# Designing a minibinder for a Blastocystis tyrosine phosphatase domain

## The target and its site

The target is a tyrosine-specific protein phosphatase domain-containing protein from Blastocystis, and the sequence used here may be one domain of it. Enzymes of this family remove phosphate groups from tyrosines on other proteins.

Target sequence: MLSRTTIWNGNNVIPPKLFDCVSPGVYRSNRFSKENFSFIEAIGLKYIVYVGNNDVGDEIEKFAESHSITLISLFDVHPVLPDDWKPISDDTVKRALEIVKNPKNFPVLLMCKDGIGKTGTVVGCLRRLQNWCFTSIIQEYRRLASSSSNVTAAELYIELFTPELVN

The binder is a 73-residue minibinder, mostly two helices joined by a short loop.

Starting binder sequence: DEEKERLFVRMPHVLSHAIKDYEKVKKKHPDNPELIKILLENINSLIKKNAKKLGISVEEFIKEYIEFAKENQ

This is the structural model for those sequences.
Amino acid sequence: MLSRTTIWNGNNVIPPKLFDCVSPGVYRSNRFSKENFSFIEAIGLKYIVYVGNNDVGDEIEKFAESHSITLISLFDVHPVLPDDWKPISDDTVKRALEIVKNPKNFPVLLMCKDGIGKTGTVVGCLRRLQNWCFTSIIQEYRRLASSSSNVTAAELYIELFTPELVN
Amino acid sequence: DEEKERLFVRMPHVLSHAIKDYEKVKKKHPDNPELIKILLENINSLIKKNAKKLGISVEEFIKEYIEFAKENQ
Repeated sequence: MLSRTTIWNGNNVIPPKLFDCVSPGVYRSNRFSKENFSFIEAIGLKYIVYVGNNDVGDEIEKFAESHSITLISLFDVHPVLPDDWKPISDDTVKRALEIVKNPKNFPVLLMCKDGIGKTGTVVGCLRRLQNWCFTSIIQEYRRLASSSSNVTAAELYIELFTPELVN
Repeated sequence: DEEKERLFVRMPHVLSHAIKDYEKVKKKHPDNPELIKILLENINSLIKKNAKKLGISVEEFIKEYIEFAKENQ
């Protein structure tokens, strides 16, 4: 009647919002929730890098612990002048890039609350390190961001990014 | 002034999370010294930059944090 390959525990496999494979072993999304747990589990993540400005939440912390995923919170402290325009601090970008660019840390998930501004800025800077042309980087960012998002600050940050910040 | 109040309230919790992550990685992934170094540098950056933003010395910032940590044990 049923084979092993057709028997499921009955759960839907729902990806989190803005989920994408940035490159082999590097993923991105919004801050996922319980409905996404089966999907996230299936990836087999080693690390989650959270670049939000609030706690990631107890449910995600417990999920990561029970699945041997190491959650790293790079809390982005609210900037003070003159950096108020930046969507994310230089230090947070530096640390996130140092972690996600290293294949030893794969598979790794990069996320923030909405998955757009902070996460998208880090990914755009990663593309700068990968020598993508600026037009291609911006097209990727805009594809994943809504038109109602504050895209101007992130695009400016990515344009002004200096690869020497990392290393 | 509101930014200083937000830093004063939030910074001890942010620092505690950074220390917890560092200790967790040291324990679970001792074979990943580069990641351990990144997390330690993150702790040091949090201390130095936010002491500067609050207008106090690094030593005074650490003292304030230690008193916070004792009260929240």

Structures and outcomes alike are computed, not measured: each verdict on binding reflects how a structure prediction model rates the interface.

The starting design sits on a mixed surface. In the target's strands, Y47 and the run from T70 to S73 offer polar groups, exposed backbone and the greasy side chain of I72. F75 follows in a loop. Target helices add D91, R95, E98 and I99, then K104 and N105. Binder helix 1 faces F75 and the strand residues, the loop reaches Y47, T70, K104 and N105, and helix 2 runs along I99, R95 and D91 towards V80.

## Both helices against F75 and R95

The first mutant carries V14P, K24Y, P33D and I38L. In helix 1, V14 packs on the target's F75 and K24 hydrogen-bonds to the backbone of L71. In helix 2, P33 only grazes the target's K104, while I38 packs on R95, E98 and I99. The mutant is likely a looser binder than the best design so far, which stays unchanged. P14 and L38 keep their partners, Y24 packs on the target's T70, and D33 finds no stable contact. Elsewhere, the binder's R10 and H29 lose hydrogen bonds to N53 and Y47, and K49 stops packing on D91. Proline fits poorly inside a helix and may contribute, but four mutations arrive together and the blame can't be assigned.

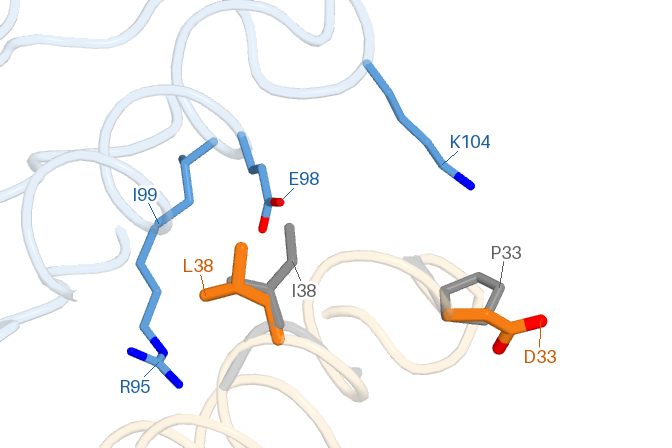
Close-up of I38L and P33D, with the old side chains in gray, the new ones in orange and the target's R95, E98, I99 and K104 in blue. The close-ups each come from a single predicted structure, whose polar contacts are dashed; only those that persist from model to model count as bonds in the text.

E41L changes a helix 2 residue with two links to the target's R95: a hydrogen bond from the binder's backbone and a salt bridge from the side chain. E41 also sits near the target's E98, a like charge. With E41L in place, binding is predicted to fall, so E41 stays. L41 makes only slight contact with R95, and the binder's K49 no longer packs on D91. The likely reason is that leucine has no charge to pair with the arginine.

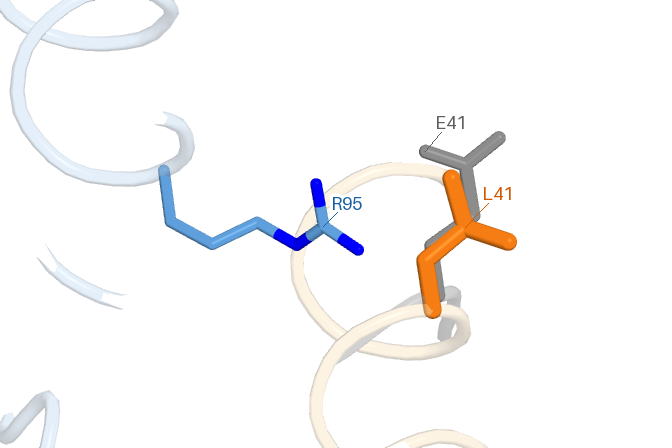
Close-up of E41L beside the target's R95.

## The loop and helix 1

N32M falls in the loop between the helices. N32 hydrogen-bonds to the target's Y47 and N105 and packs on K104. For this mutant, predicted affinity is greatly decreased relative to the best design so far, which is kept. The model can't place the binder reliably, so no new contacts can be read. Methionine lacks the polar amide of asparagine, which probably leaves Y47 and N105 without a partner.

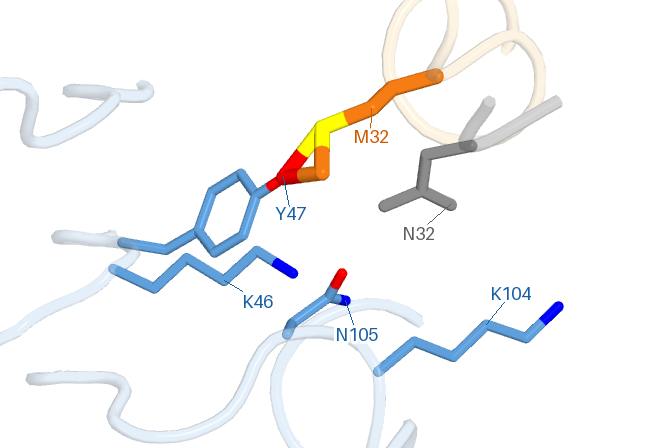
Close-up of N32M with the target's K46, Y47, K104 and N105.

H17N is a helix 1 mutation at a residue that packs on the target's F75. Computed binding deteriorates versus the best design so far, and H17 remains. N17 makes no lasting contact with the target. Asparagine is smaller than histidine and has no aromatic ring, so it probably offers F75 too little surface.

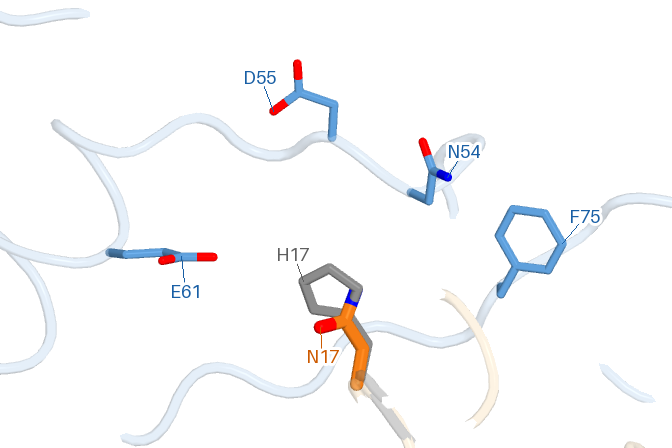
Close-up of H17N with the target's N54, D55, E61 and F75.

D31N returns to the loop, where the backbone of D31 hydrogen-bonds to the target's K104. The mutant is likely on par with the best design so far, so the mutation isn't carried forward. N31 keeps only a faint contact with K104. Since the original bond comes from the backbone, the identity of this side chain probably matters little.

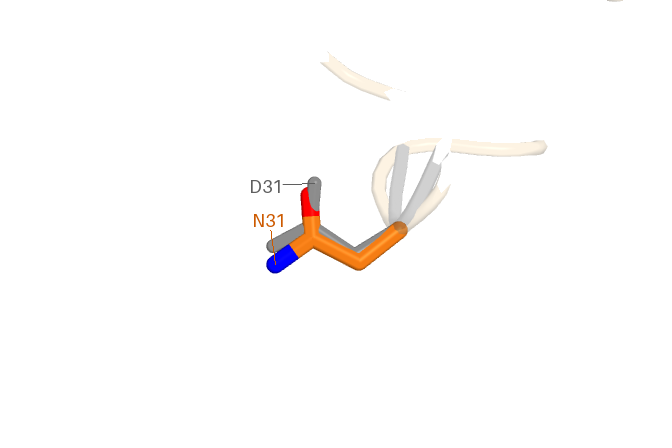
Close-up of D31N, where no target residue is close enough to be drawn.

K28Y sits at the end of helix 1, where K28 lightly touches the target's T70. With the mutation in place, binding is expected to fall, and K28 stays. Y28 has no stable contact with the target. Losing so light a touch doesn't fully explain the result; the contacts leave the rest open.

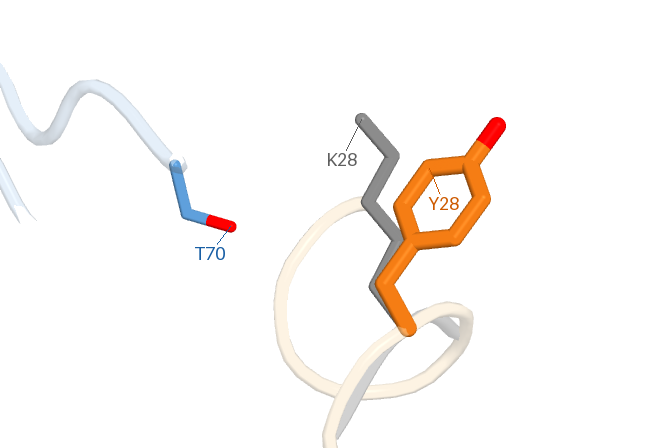
Close-up of K28Y with the target's T70.

## The strand residues I72 and S73

L39A trims a helix 2 side chain that makes a light contact with the target's I72. On the binder, this mutation gives a predicted affinity far below that of the best design so far, which stands. The model finds no trustworthy placement for the mutant. Alanine removes most of leucine's greasy bulk, a likely cause, although the modest contact with I72 hardly accounts for so large an effect.

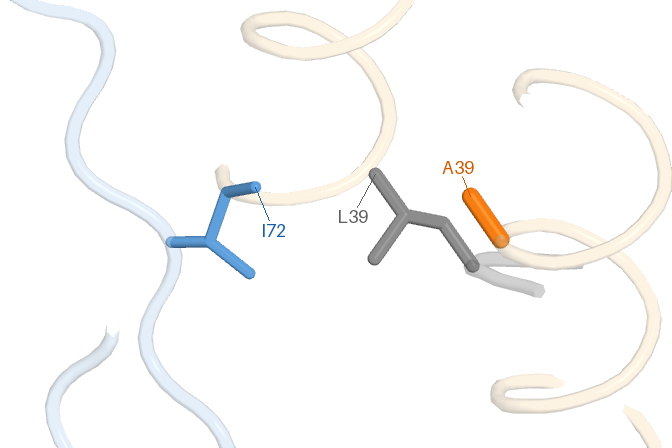
Close-up of L39A with the target's I72, the mutant laid onto the earlier design's pose.

D21Q changes a helix 1 residue that packs on the target's I72 and whose side chain hydrogen-bonds to the backbone of S73. Predicted binding improves over the best design so far, and D21Q is carried forward. Q21 keeps that hydrogen bond and packs on S73 as well as I72. Nearby, A18 now packs on the target's F75, and N42 packs on L74 and hydrogen-bonds to its backbone, while K24 loses its bond to the backbone of L71. Glutamine is longer than aspartate and uncharged, which probably lets it cover more of this surface while still hydrogen-bonding.

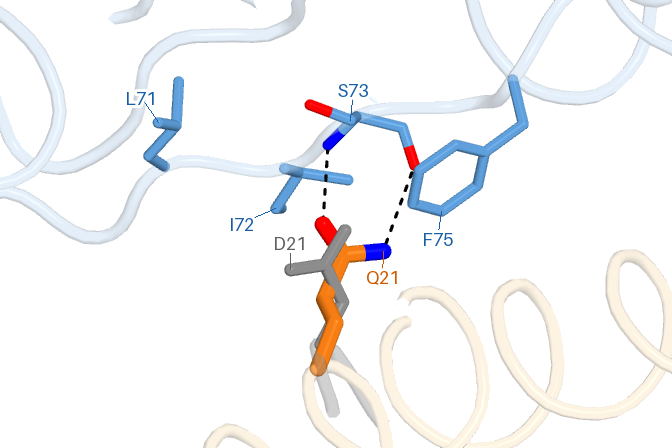
Close-up of D21Q with the target's L71, I72, S73 and F75.

A18Q, Q21R and L39Q come together in one mutant. A18 packs on the target's F75, Q21 holds I72 and S73 as just described, and L39 lightly touches I72. The mutant is likely a much looser binder than the best design so far, so none of the three is kept. The binder has no dependable position, and its new contacts are unknown. Polar glutamine is a doubtful match for greasy I72, and L39A also does badly, but this mutant can't separate position 39 from the other two.

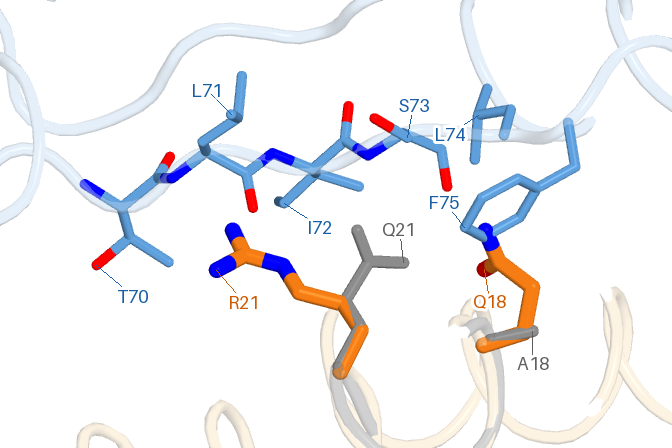
Close-up of Q21R and A18Q with the target's T70, L71, I72, S73, L74 and F75, the mutant laid onto the earlier design's pose.

## The loop and helix 2 together

R10I, N32H and E41K span both helices and the loop. R10 has only a passing contact with the target's N53. N32 hydrogen-bonds to Y47 and N105 and packs on K104, and E41 forms its salt bridge with R95 while sitting near E98. With all three in place, binding is predicted to fall sharply, and the best design so far is unchanged. No reliable pose emerges. K41 would set a positive charge near the target's positive R95, a plausible source of repulsion, though the other two mutations may matter as much.

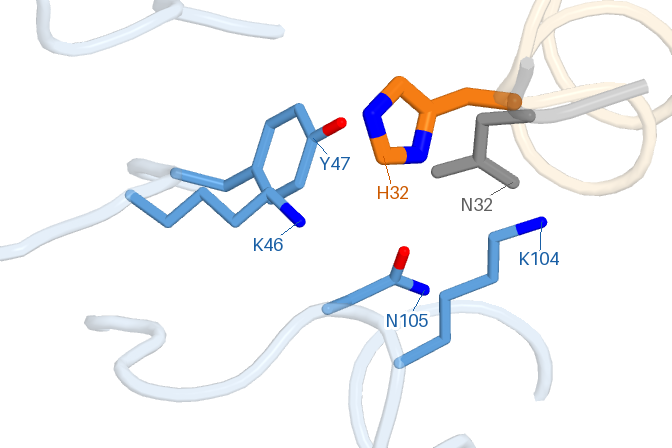
Close-up of N32H with the target's K46, Y47, K104 and N105, the mutant laid onto the earlier design's pose.

H29W, I38M and E41Y form another triple mutant. H29, in the loop, hydrogen-bonds to the target's Y47 and T70 and packs on both. I38 packs on R95, E98 and I99, and E41 pairs with R95. Predicted affinity is strongly decreased relative to the best design so far, which is retained. Again the model can't settle where the binder sits. Tyrosine lacks the negative charge that E41 offers R95, which may be part of the problem, but the three effects can't be told apart.

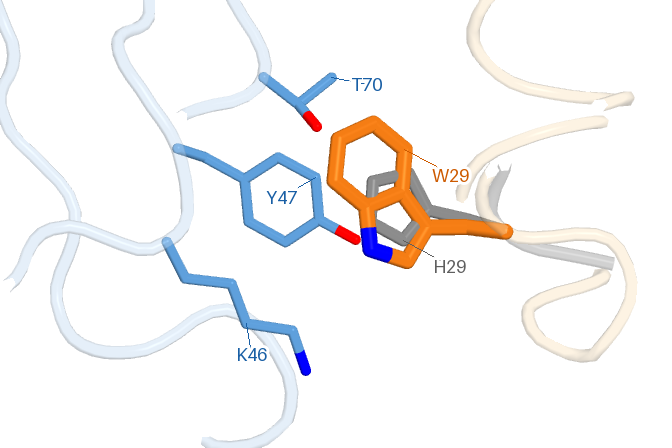
Close-up of H29W with the target's K46, Y47 and T70, the mutant laid onto the earlier design's pose.

H29V, P33I, L35Y and K49L alter the loop and much of helix 2. H29 contacts Y47 and T70, and P33 just reaches K104. L35 packs on the target's Y47, I72 and I99. K49 forms a salt bridge with D91, packs on it and hydrogen-bonds to S89. Modelled binding deteriorates versus the best design so far, and all four original residues stay. The binder now takes a different pose: V29 packs on the target's Q139, while Y35 packs on W132 and hydrogen-bonds to the backbone of C21. I33 and L49 find no stable partners. Leucine can't replace the charge that K49 offers D91, a possible reason for leaving the original site, but the four mutations remain entangled.

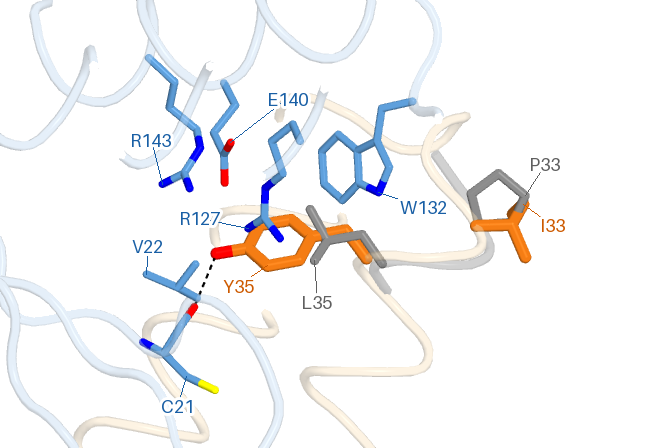
Close-up of L35Y and P33I with the target's C21, V22, R127, W132, E140 and R143, the old binder laid onto the new pose.

V14I, A18F and L35W all enlarge side chains. V14 and A18 pack on the target's F75 from helix 1, and L35 packs on Y47, I72 and I99 from helix 2. The mutant is likely far looser than the best design so far, so the smaller residues remain. It has no confident placement. The added bulk of phenylalanine and tryptophan may not fit where alanine and leucine already pack, but the mutant doesn't show which change does the harm.

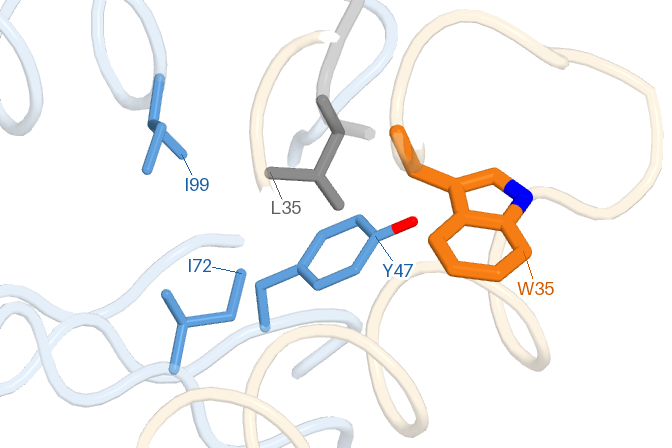
Close-up of L35W with the target's Y47, I72 and I99, the mutant laid onto the earlier design's pose.

## F75, R95 and the far end of helix 2

D1S, H17K, E41D and S45T make up one mutant. D1 touches nothing on the target. H17 packs on F75, E41 forms a salt bridge with R95, and S45 hydrogen-bonds to D91. With these mutations in place, binding is predicted to rise, and all four are carried forward. K17 still packs on the target's F75 and adds a salt bridge with D55. D41 holds R95 through a backbone hydrogen bond, with no salt bridge seen, and T45 packs on D91 and hydrogen-bonds to R95. The binder's N42 also gains a hydrogen bond to R95 but no longer packs on L74, and K49 keeps its salt bridge with D91 while losing other contacts there and at S89. Lysine's positive charge suits D55, a likely contributor, though the gain belongs to the group.

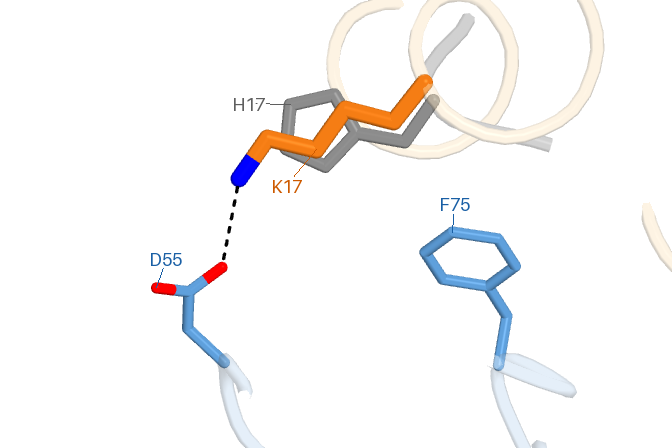
Close-up of H17K with the target's D55 and F75.

K48R is a helix 2 mutation at a residue with no stable contact with the target. Predicted affinity is matched to the best design so far, and K48 stays. R48 makes no stable contact either. Swapping one positive residue for another outside the contacts probably changes little.

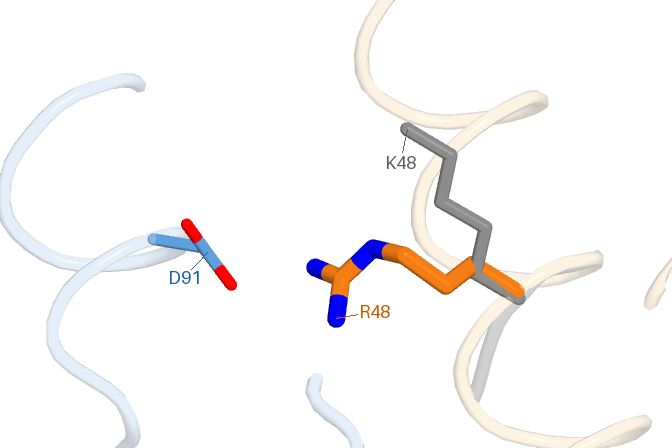
Close-up of K48R with the target's D91.

K17M, A18K and L46R all alter residues that pack on the target's F75; K17 also has its salt bridge with D55. Computed binding deteriorates badly versus the best design so far, which is kept. The pose shifts, and M17 and K18 have no lasting contacts. R46 and K49 form salt bridges with the target's D76, while D41 and N42 lose their hydrogen bonds to R95, and N42 also loses its bond to the backbone of L74. The new charge pairs apparently don't make up for losing F75, but no single mutation can be blamed.

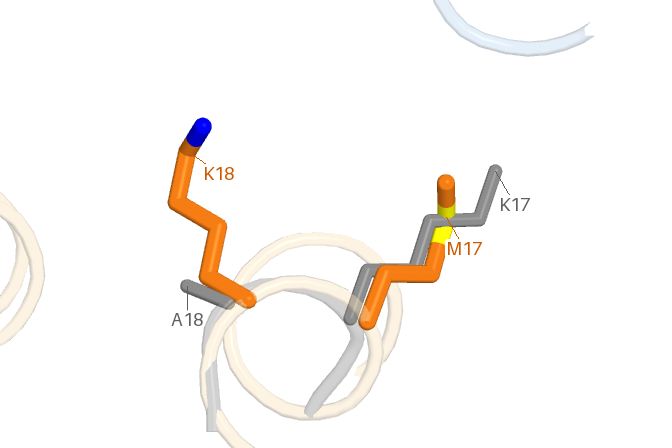
Close-up of K17M and A18K, with the old binder laid onto the new pose and no target residue close enough to be drawn.

V14T tests helix 1 alone, at a residue that packs on the target's F75. The mutant is likely on par with the best design so far, so V14 is kept for now. T14 still packs on F75. Threonine is close to valine in size, which probably explains the small effect.

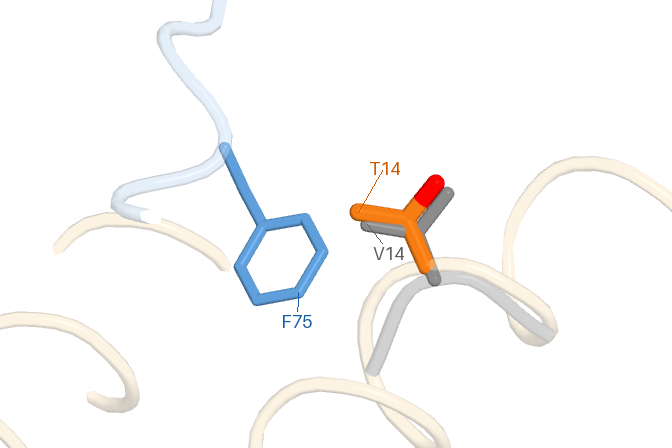
Close-up of V14T with the target's F75.

L46P replaces a helix 2 leucine that packs on the target's F75. With this mutation, binding is predicted to fall steeply, and L46 stays. P46 doesn't hold on to F75. D41 and N42 lose their hydrogen bonds to R95, and K49 stops packing on V77. Proline tends to disrupt helices, which probably explains why neighbouring residues lose contacts too.

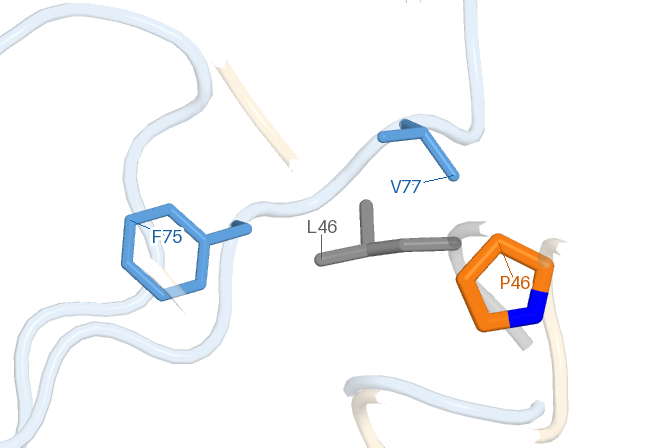
Close-up of L46P with the target's F75 and V77.

V14T, K24R and N50S are combined in one mutant. V14 packs on the target's F75, K24 forms a salt bridge with E65, and N50 has no stable contact. Predicted affinity is increased relative to the best design so far, and all three are carried forward. T14 keeps F75, R24 has no steady partner, and S50 lightly touches V77. Elsewhere, K49 hydrogen-bonds to the target's S89 and K52 packs on V80. V14T alone has little effect, so the gain probably needs K24R, N50S or the combination; the contacts don't say which.

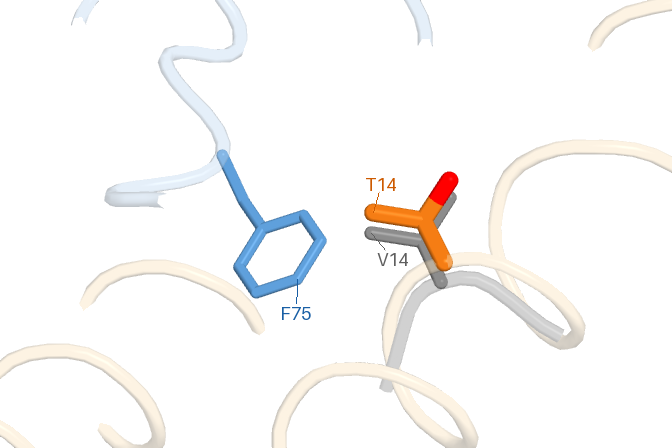
Close-up of V14T with the target's F75.

## The best design and what the site wants

The triple mutant V14T, K24R and N50S is the best design overall, with D21Q, D1S, H17K, E41D and S45T already in place. Its predicted binding is far better than the starting design's.

Final binder sequence: SEEKERLFVRMPHTLSKAIKQYERVKKKHPDNPELIKILLDNINTLIKKSAKKLGISVEEFIKEYIEFAKENQ

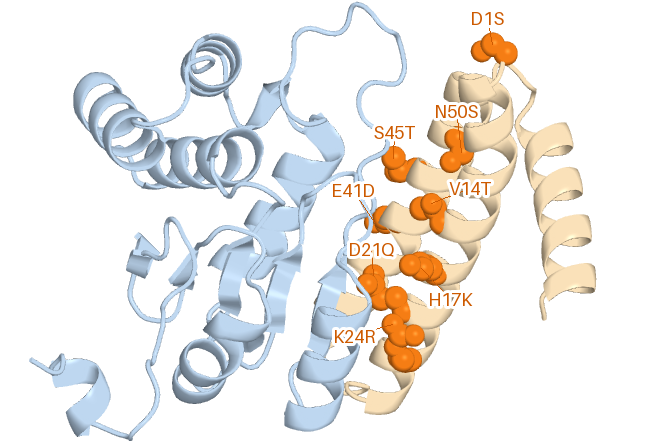
The whole final complex, with the target in pale blue, the binder in pale orange and the side chains that differ from the start shown as orange spheres.

The predictions favor a binder that covers F75 with compact or flexible side chains while meeting the polar residues around it. Position 46 wants leucine; proline there is strongly disfavored. Position 14 accepts valine or threonine. Position 17 suits histidine or lysine better than asparagine, and lysine can also reach D55. Alanine at 18 looks sensible, since every larger replacement appears in a failing mutant, though never alone.

Against the strands, glutamine at 21 is favored over aspartate, as it covers I72 and S73 and keeps its bond to the S73 backbone. Position 39 wants leucine, and lysine at 28 is preferred to tyrosine. In the loop, N32 suits Y47, N105 and K104, and methionine is a poor substitute. Position 31 is tolerant of asparagine. H29 contacts both Y47 and T70, but its replacements are tried only in groups, so its importance is less certain.

Along helix 2, L35 and I38 supply greasy contacts, again with only grouped evidence for keeping them. An acidic residue at 41 suits R95: leucine there is disfavored, lysine and tyrosine appear only in failing groups, and aspartate belongs to a favored one. N42, never varied, bonds to R95 and the L74 backbone. Threonine at 45 is promising but untested alone, and K49 offers a positive charge to D91. Position 48 tolerates either lysine or arginine.

The main things to avoid are proline within the helices, loss of greasy bulk at 39 and 46, and loss of the acidic group facing R95. Large side chains at 18 and 35 also deserve caution, although no mutant isolates their effects.